# Substitutions in a nanobody designed against a DUF1064 protein

The target was a DUF1064 domain-containing protein from an unclassified Nitrospira.

Target sequence: MKTYNLKTEYNWRGDVAELLAKHRYGAKRTEGYDFRKEPDLSPKENALLKRLWKSIDLYKCDESGQLEIYEVKAKTFGVSRRSDITSSSLAAYQQALAQNIKVHSVTVTFHDNWEVSFVIEDFDATKFRVNDGGHYRRDLLSA

Starting nanobody, numbered sequentially along its chain: DVQLVESGGGLVQPGGSLRLSCAASESISSALFMAWYRQGPGEQRELVAVIFGNEIAAYADSVKGRFTISRDNAKNMVYLLMSNLRPEDTAVYYCNRGGRDPWGQGTQVTVSS

Here is the predicted structure of the unmutated complex.
């Protein structure tokens, strides 16, 4: 079980947001992806996940066997937040879109009273640009 | 109405240990998170620990490394194992489901020599 300090470890909200989104949308984490446990995915979809699982947050195979992918971001209510993404993750989501896989963008907002709210929308790569504020600079040609 | 009953508090020496329990009157297996709060004399209630599913726990800085939150969905129980207790841990401890009502009556923890 992962443990976090509530005051000093910003990334715990990201991990909690992924857990909450996983439950909310009936998805699975891509960490530790094992194609043998996904008999309903096509060989092409399995090859995609095997290649990209480190760069993708969540996935789901719906009842028709179609793969869906989820990008999850955490936000604190009333605080402006830039949505940062690595170039490898951006490229992974663009590859999924190019293969007609539905890619969702989920924002999980934490409120002061430990309530959460969810916004789900289509992933839009055009909203991202290079981040130079002490975060990774990304090669846009890879995107 | 879901009722939450805290227990396991008491008087303990500094450096001692206690295990708090929270019994829920209904199933908590669908609750996304369960938490422990505390309220010291003349203080506002503060969050000390939260557990999300059985996978992720988060702690206030003042208790991390000393307190452990856990849950047993089969028994409808939430626990707080407190170790290396200090006088400043003296408070009424409350269990909470999902950060909302209802609140239990709490259990008093007093750390004094």
């Amino acid at each position: 079980m992962k443990t976090y300090n509530l005051k000093t470890e910003y990334n715990w909200r990201g991990d909690v947001a992924e857990l909450l989104a996983k439950h909310r949308y009936g998805a699975k984490r891509t960490e530790g992806y094992d194609f043998r446990k996904e008999p309903d995915l096509s060989p092409k979809e399995n090859a995609l996940l095997k290649r990209l699982w480190k760069s993708i947050d969540l996935y789901k195979c719906d009842e028709s066997g179609q793969l869906e992918i989820y990008e999850v971001k955490a936000k604190t209510f009333g605080v402006s937040r830039r949505s940062d993404i690595t170039s490898s993750s951006l490229a992974a989501y663009q590859q999924a879109l190019a293969q007609n896989i539905k890619v969702h963008s989920v924002t999980v907002t934490f409120h002061d009273n430990w309530e959460v709210s969810f916004v789900i929308e289509d992933f839009d790569a055009t909203k991202f640009r290079v981040n130079d504020g002490g975060h990774y600079r990304r090669d846009l040609l890879s995107a | 109405d879901v009722q939450l009953v805290e227990s396991g508090g008491g008087l303990v020496q500094p450096g001692g240990s206690l295990r708090l329990s929270c019994a829920a009157s209904e199933s908590i297996s669908s609750a996304l998170f369960m938490a422990w709060y505390r309220q010291g004399p003349g203080e506002q209630r503060e969050l000390v620990a939260v557990i999300f599913g059985n996978e992720i726990a988060a702690y206030a800085d003042s208790v991390k490394g000393r307190f452990t939150i856990s849950r047993d969905n089969a028994k409808n129980m939430v626990y707080l194992l407190m170790s290396n207790l200090r006088p400043e841990d003296t408070a009424v401890y409350y269990c909470n489901r999902g950060g909302r009502d209802p609140w239990g009556q709490g259990t008093q923890v007093t750390v004094s020599s």

All structures and binding outcomes here came from computation, not experiment.

## Round 1: N54L, E55A and R100W

The starting nanobody, the first reference, had no reliable pose, so its CDR2 residues Asn54 and Glu55 and CDR3 residue Arg100 had no assignable contacts. The variant with N54L, E55A and R100W was predicted to bind more weakly. Its pose was also uncertain, leaving the decline unexplained.

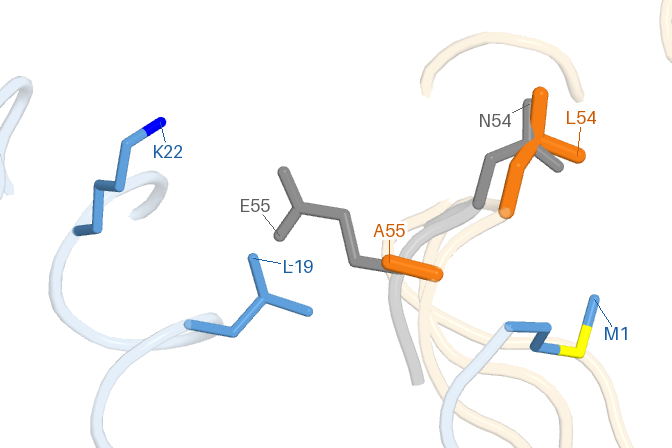
E55A and N54L near target Met1, Leu19 and Lys22, with old side chains gray, new ones orange and target residues blue. Here and below, any dashes link polar atoms that lie close in one sampled model; the text goes by what most predictions agree on, which may be fewer bonds.

## Round 2: I51F, A57M and R100N

The binder's Ile51, Ala57 and Arg100 likewise had no known partners. When I51F, A57M and R100N were modeled, the complex was destabilized. Placement remained unreliable, and no single substitution could be blamed.

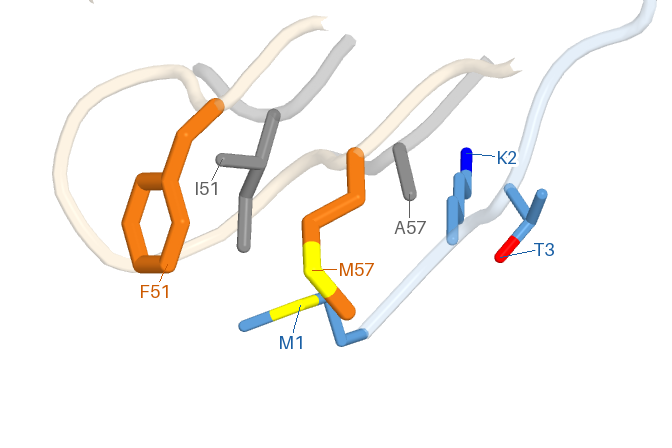
A57M and I51F near target Met1, Lys2 and Thr3.

## Round 3: A58V

Ala58, in CDR2, also lacked defined contacts. With A58V, the binder was expected to bind more tightly, and this variant became the reference. A credible pose emerged, with Val58 against target Tyr4, Leu6 and Trp12. Its extra methyl groups probably filled a hydrophobic recess between the target's N-terminal strand and helix.

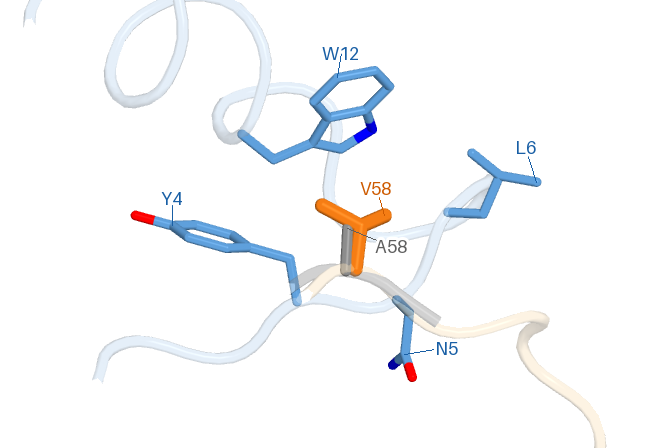
A58V near target Tyr4, Asn5, Leu6 and Trp12.

## Round 4: N54F

The binder's Asn54 only grazed target Met1. In predicted binding, N54F was neither a gain nor a loss, and the reference stood. Phenylalanine made equally slight contact, suggesting a peripheral position with little surface to bury.

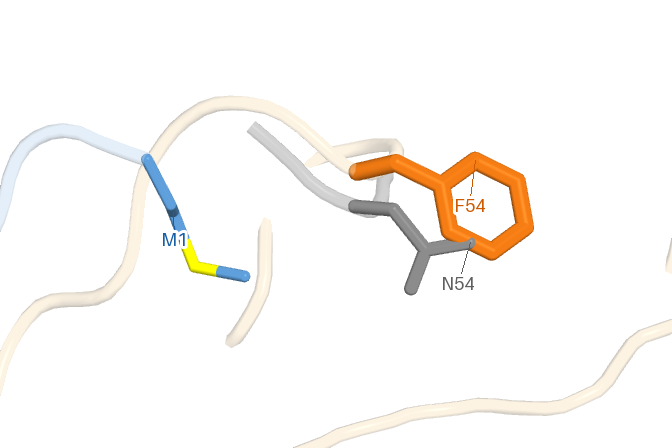
N54F near target Met1.

## Round 5: I51L, A57L and Y59I

In CDR2, Ile51 touched target Met1, and Tyr59 touched Thr3. Ala57 made backbone hydrogen bonds with target Lys2 and Tyr4, and Tyr59 with Tyr4 and Leu6, as in a β-sheet. Predicted binding of the I51L, A57L and Y59I variant was far weaker than the reference's. No dependable pose remained. The new shapes may have disturbed the strand pairing, though their effects could not be separated.

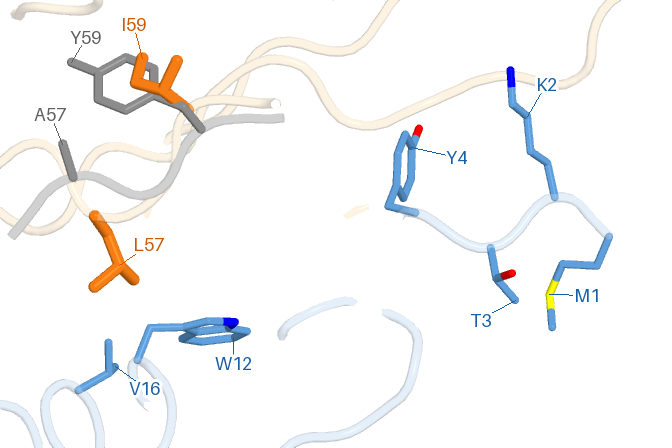
A57L and Y59I near target Met1, Lys2, Thr3, Tyr4, Trp12 and Val16.

## Round 6: A31S, L32D and F33Y

In CDR1, Ala31 had no steady partner, Leu32 touched target Leu20, and Phe33 touched Trp114. When A31S, L32D and F33Y were modeled, stability was essentially unaffected, and the reference was retained. Ser31 reached target His23, while Tyr33 touched Val116 and hydrogen-bonded to the Trp114 backbone. However, Asp32 made no lasting contact, and the binder's Arg100 lost a salt bridge to target Glu115. Gains and losses may have canceled.

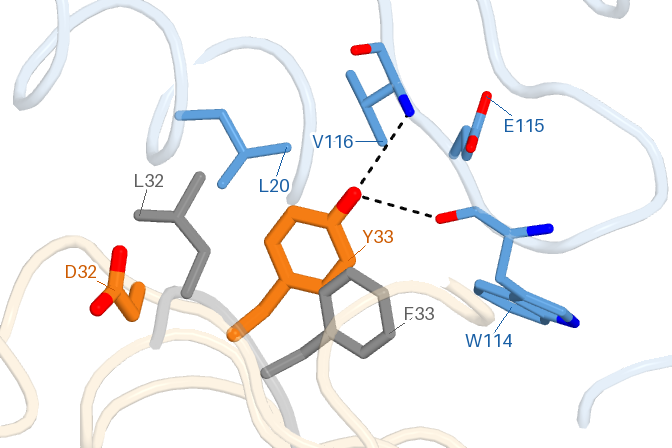
F33Y and L32D near target Leu20, Trp114, Glu115 and Val116.

## Round 7: I56M

Ile56, in CDR2, nestled between Tyr4 of the target's strand and Asp15, Val16 and Leu19 of its helix. With I56M, the binder was expected to bind far less tightly. The variant could not be placed reliably. Methionine is hydrophobic but flexible and unbranched, so shape probably mattered here.

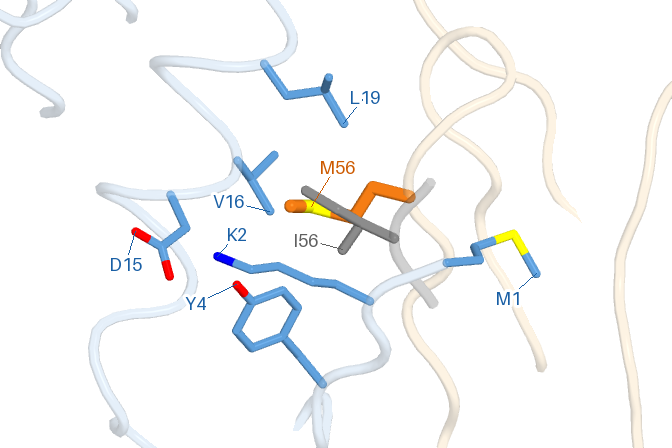
I56M near target Met1, Lys2, Tyr4, Asp15, Val16 and Leu19.

## Round 8: A57K

The binder's Ala57 paired through its backbone with target Lys2 and Tyr4. In predicted binding, A57K was a large step backward, and the pose became uncertain. Lysine may have crowded the paired strands, consistent with the declines when methionine or leucine occupied this position alongside other substitutions.

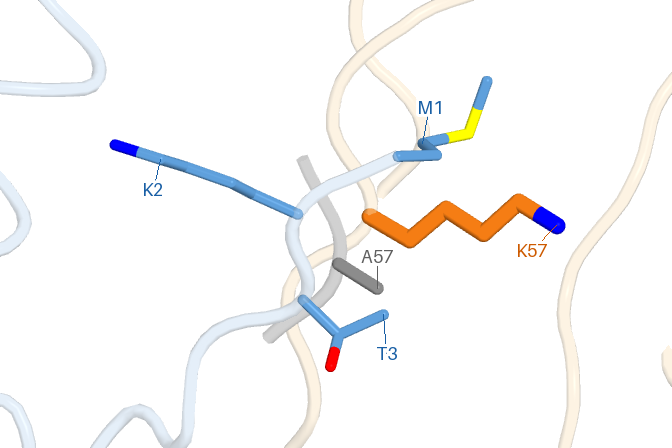
A57K near target Met1, Lys2 and Thr3.

## Round 9: I56N

The reference still held Ile56 against target Tyr4, Asp15, Val16 and Leu19. The I56N variant's computed binding was far weaker, with no trustworthy pose. An amide is costly to bury among nonpolar groups. Together with methionine, this suggested a need for both hydrophobicity and a branched shape.

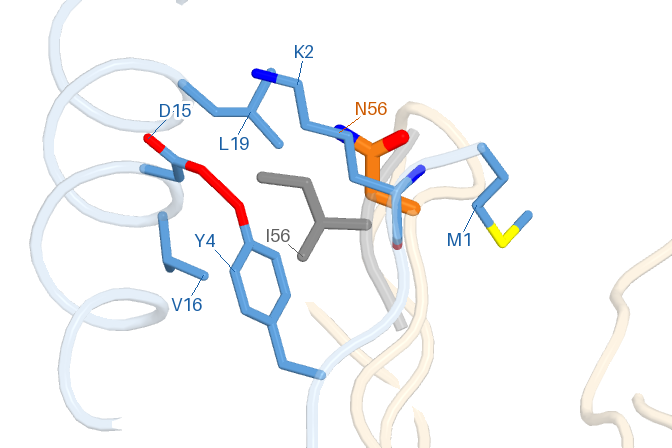
I56N, overlaid on the reference pose, near target Met1, Lys2, Tyr4, Asp15, Val16 and Leu19.

## Round 10: F52D

Phe52, in CDR2, lay against target Val16 and Trp114. When F52D was modeled, the complex was greatly destabilized and lost its defined arrangement. Aspartate presumably removed nonpolar contact while bringing a charge to a surface unable to compensate it.

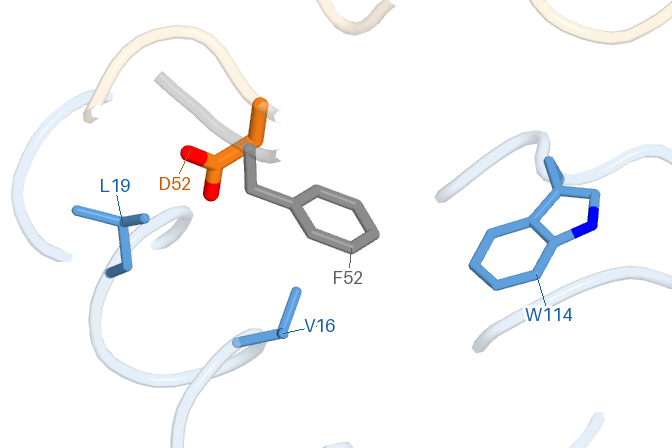
F52D, overlaid on the reference pose, near target Val16, Leu19 and Trp114.

## Round 11: F52I

F52I replaced the same ring, beside target Val16 and Trp114, with an aliphatic group. The binder was expected to bind more tightly, and the substitution entered the reference. Ile52 kept Val16 and exchanged Trp114 for Leu19. A compact, branched hydrophobe apparently fitted the helix better.

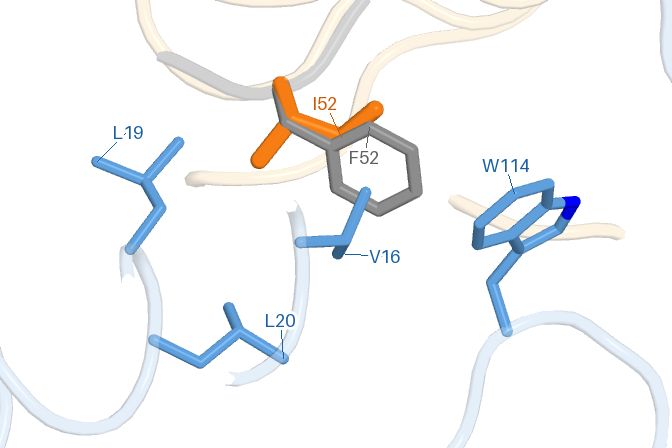
F52I near target Val16, Leu19, Leu20 and Trp114.

## Round 12: R100H

The binder's Arg100 now merely brushed target Glu115. In predicted binding, R100H was neither a gain nor a loss, and it was not adopted. Histidine rested against Glu115 and hydrogen-bonded to it, but such a bond may offer little over bonding to water.

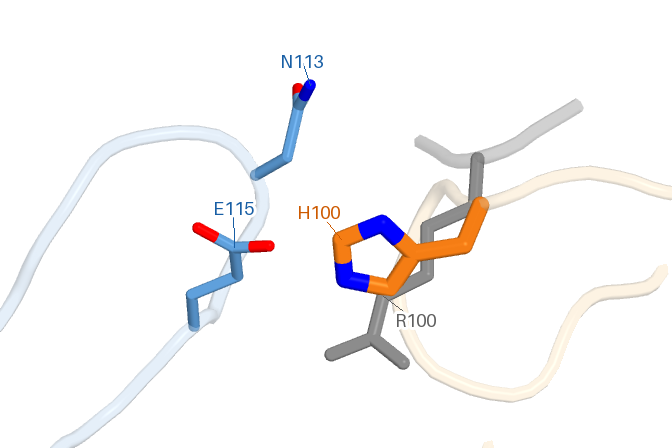
R100H near target Asn113 and Glu115.

## Round 13: F33I

Phe33, in CDR1, contacted target Leu20 and Trp114. The F33I variant's predicted binding was stronger, making it the reference. Ile33 kept only Leu20, while the binder's Tyr37 gained a hydrogen bond to the backbone of target Asn113. The smaller side chain may have let the surfaces settle closer.

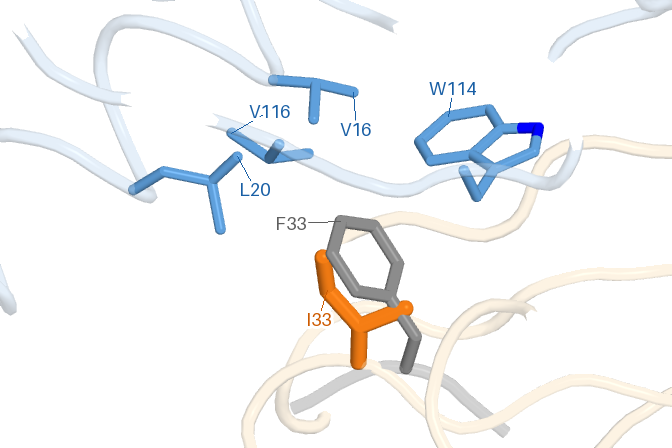
F33I near target Val16, Leu20, Trp114 and Val116.

## Round 14: I52V

By now the binder's Ile52 touched target Val16, Leu19 and Leu20. When I52V was modeled, stability was about the same, so isoleucine stayed. Valine lost Leu20 but kept the others, suggesting that either β-branched hydrophobe supplied the important contacts.

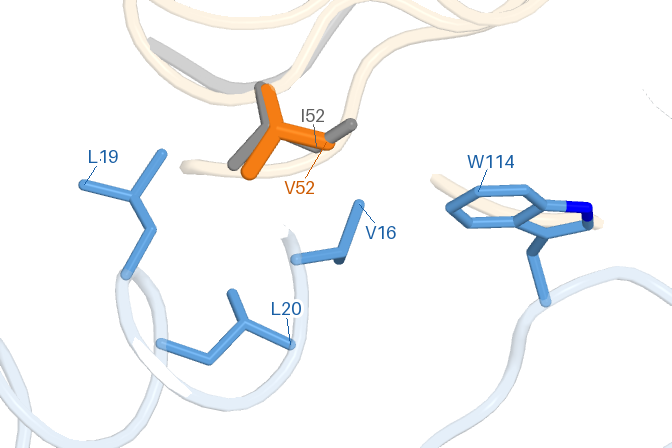
I52V near target Val16, Leu19, Leu20 and Trp114.

## Round 15: V50K

Val50, in CDR2, lay against target Trp114. With V50K, the binder was expected to bind far less tightly. Lysine still touched Trp114, but the hydrogen bond from binder Tyr37 to target Asn113 disappeared. A long, charged side chain was probably hard to accommodate in this nonpolar region.

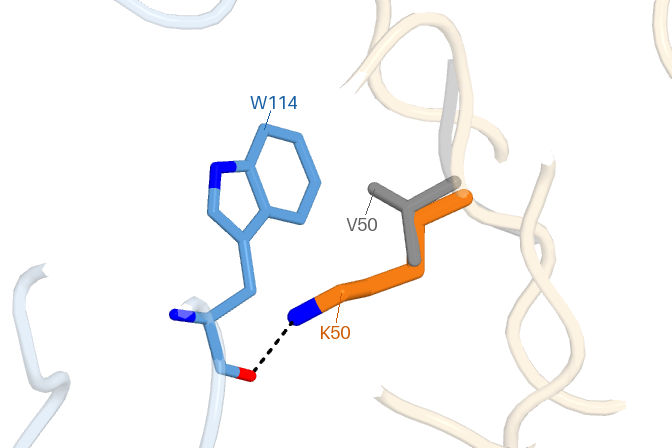
V50K near target Trp114.

## Round 16: Y59F, G98A and R100H

The binder's Tyr59 touched target Thr3 and paired with Tyr4 and Leu6. In CDR3, Gly98 skimmed target Asn113, Trp114 and Glu115, and Arg100 grazed Glu115. In predicted binding, Y59F, G98A and R100H together improved on the reference, and all were carried forward.

Phe59 preserved tyrosine's contacts, Ala98 rested on Trp114, and His100 had no steady partner. Binder Ala57 gained contact with target Met1, while Tyr37 lost its bond to target Asn113. Alanine's added methyl was a plausible contributor, but was never tested alone.

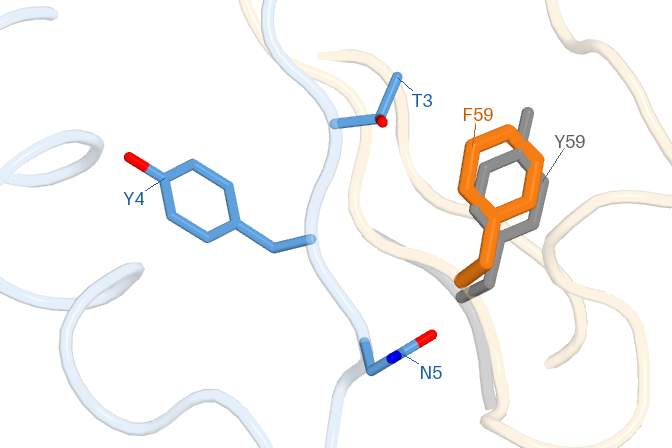
Y59F near target Thr3, Tyr4 and Asn5.

## Round 17: F59L

The binder's Phe59 lay against target Thr3 and bonded to the Tyr4 and Leu6 backbone. The F59L variant's computed binding was on par with the reference, which was kept. Leucine maintained these interactions, and binder Ile52 gained contact with target Trp114. The strand pairing apparently did not need an aromatic ring.

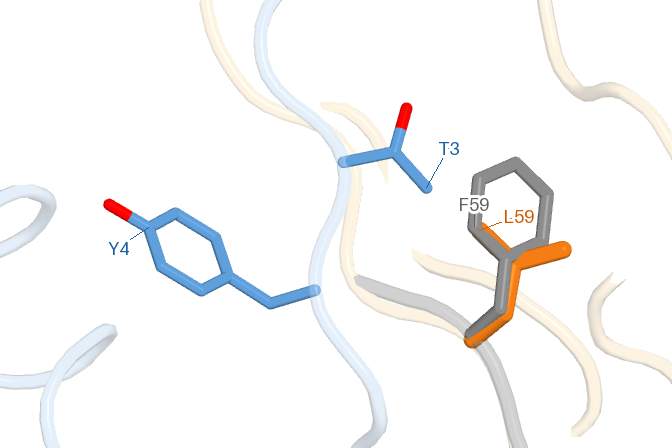
F59L near target Thr3 and Tyr4.

## Round 18: E55Y

Glu55, in CDR2, touched target Leu19 and made a backbone hydrogen bond with Lys2. When E55Y was modeled, the complex was greatly destabilized. Tyrosine retained both interactions, so the contacts did not explain the loss. Glutamate's charge might have suited the nearby target lysines.

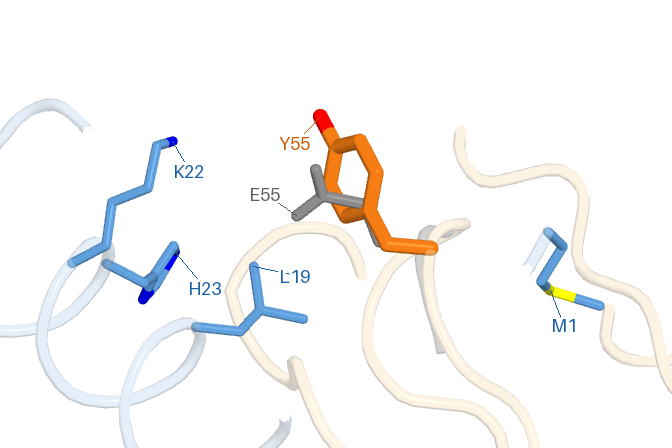
E55Y near target Met1, Leu19, Lys22 and His23.

## The best design

The round 16 design, carrying F33I, F52I, A58V, Y59F, G98A and R100H, was the best overall. It had a confidently modeled interface and far better predicted binding than the start.

Final sequence: DVQLVESGGGLVQPGGSLRLSCAASESISSALIMAWYRQGPGEQRELVAVIIGNEIAVFADSVKGRFTISRDNAKNMVYLLMSNLRPEDTAVYYCNRAGHDPWGQGTQVTVSS

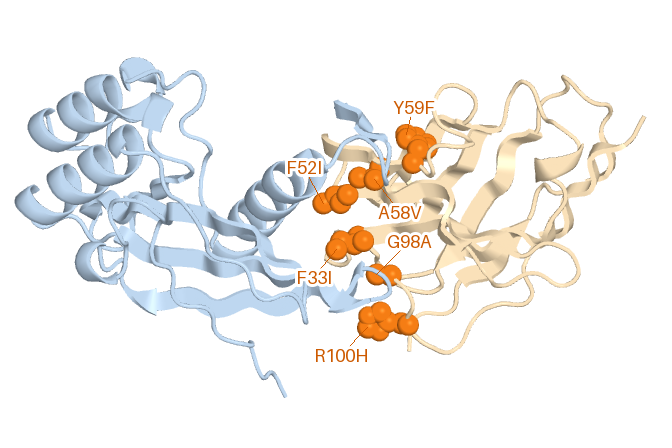
The final complex, with the target pale blue, the binder pale orange and side chains differing from the start as orange spheres.

## What the predictions favored

The predictions favored a CDR2 strand paired with the target's N-terminal segment, Lys2 to Leu6, through the backbone of binder positions 55, 57 and 59. Glutamate suited 55 and alanine 57, while 59 accepted tyrosine, phenylalanine or leucine. Framework residues extended this edge, although neither was varied: Asp61 hydrogen-bonded to the target's Leu6–Thr8 loop, and Lys64 formed a salt bridge with Glu9.

Compact, branched hydrophobes were preferred against the target's helix and adjoining strand: valine at binder position 58, isoleucine at 56 and 33, and isoleucine or valine at 52. Target Trp114 was surrounded by nonpolar binder residues, including Leu47, Val50 and Ala98. Binder positions 54 and 100 appeared to contribute little.

The changes to avoid were charge at binder positions 50 and 52, methionine or asparagine at 56, a long side chain at 57 and tyrosine at 55. At 33 and 52, fit appeared to count for more than size.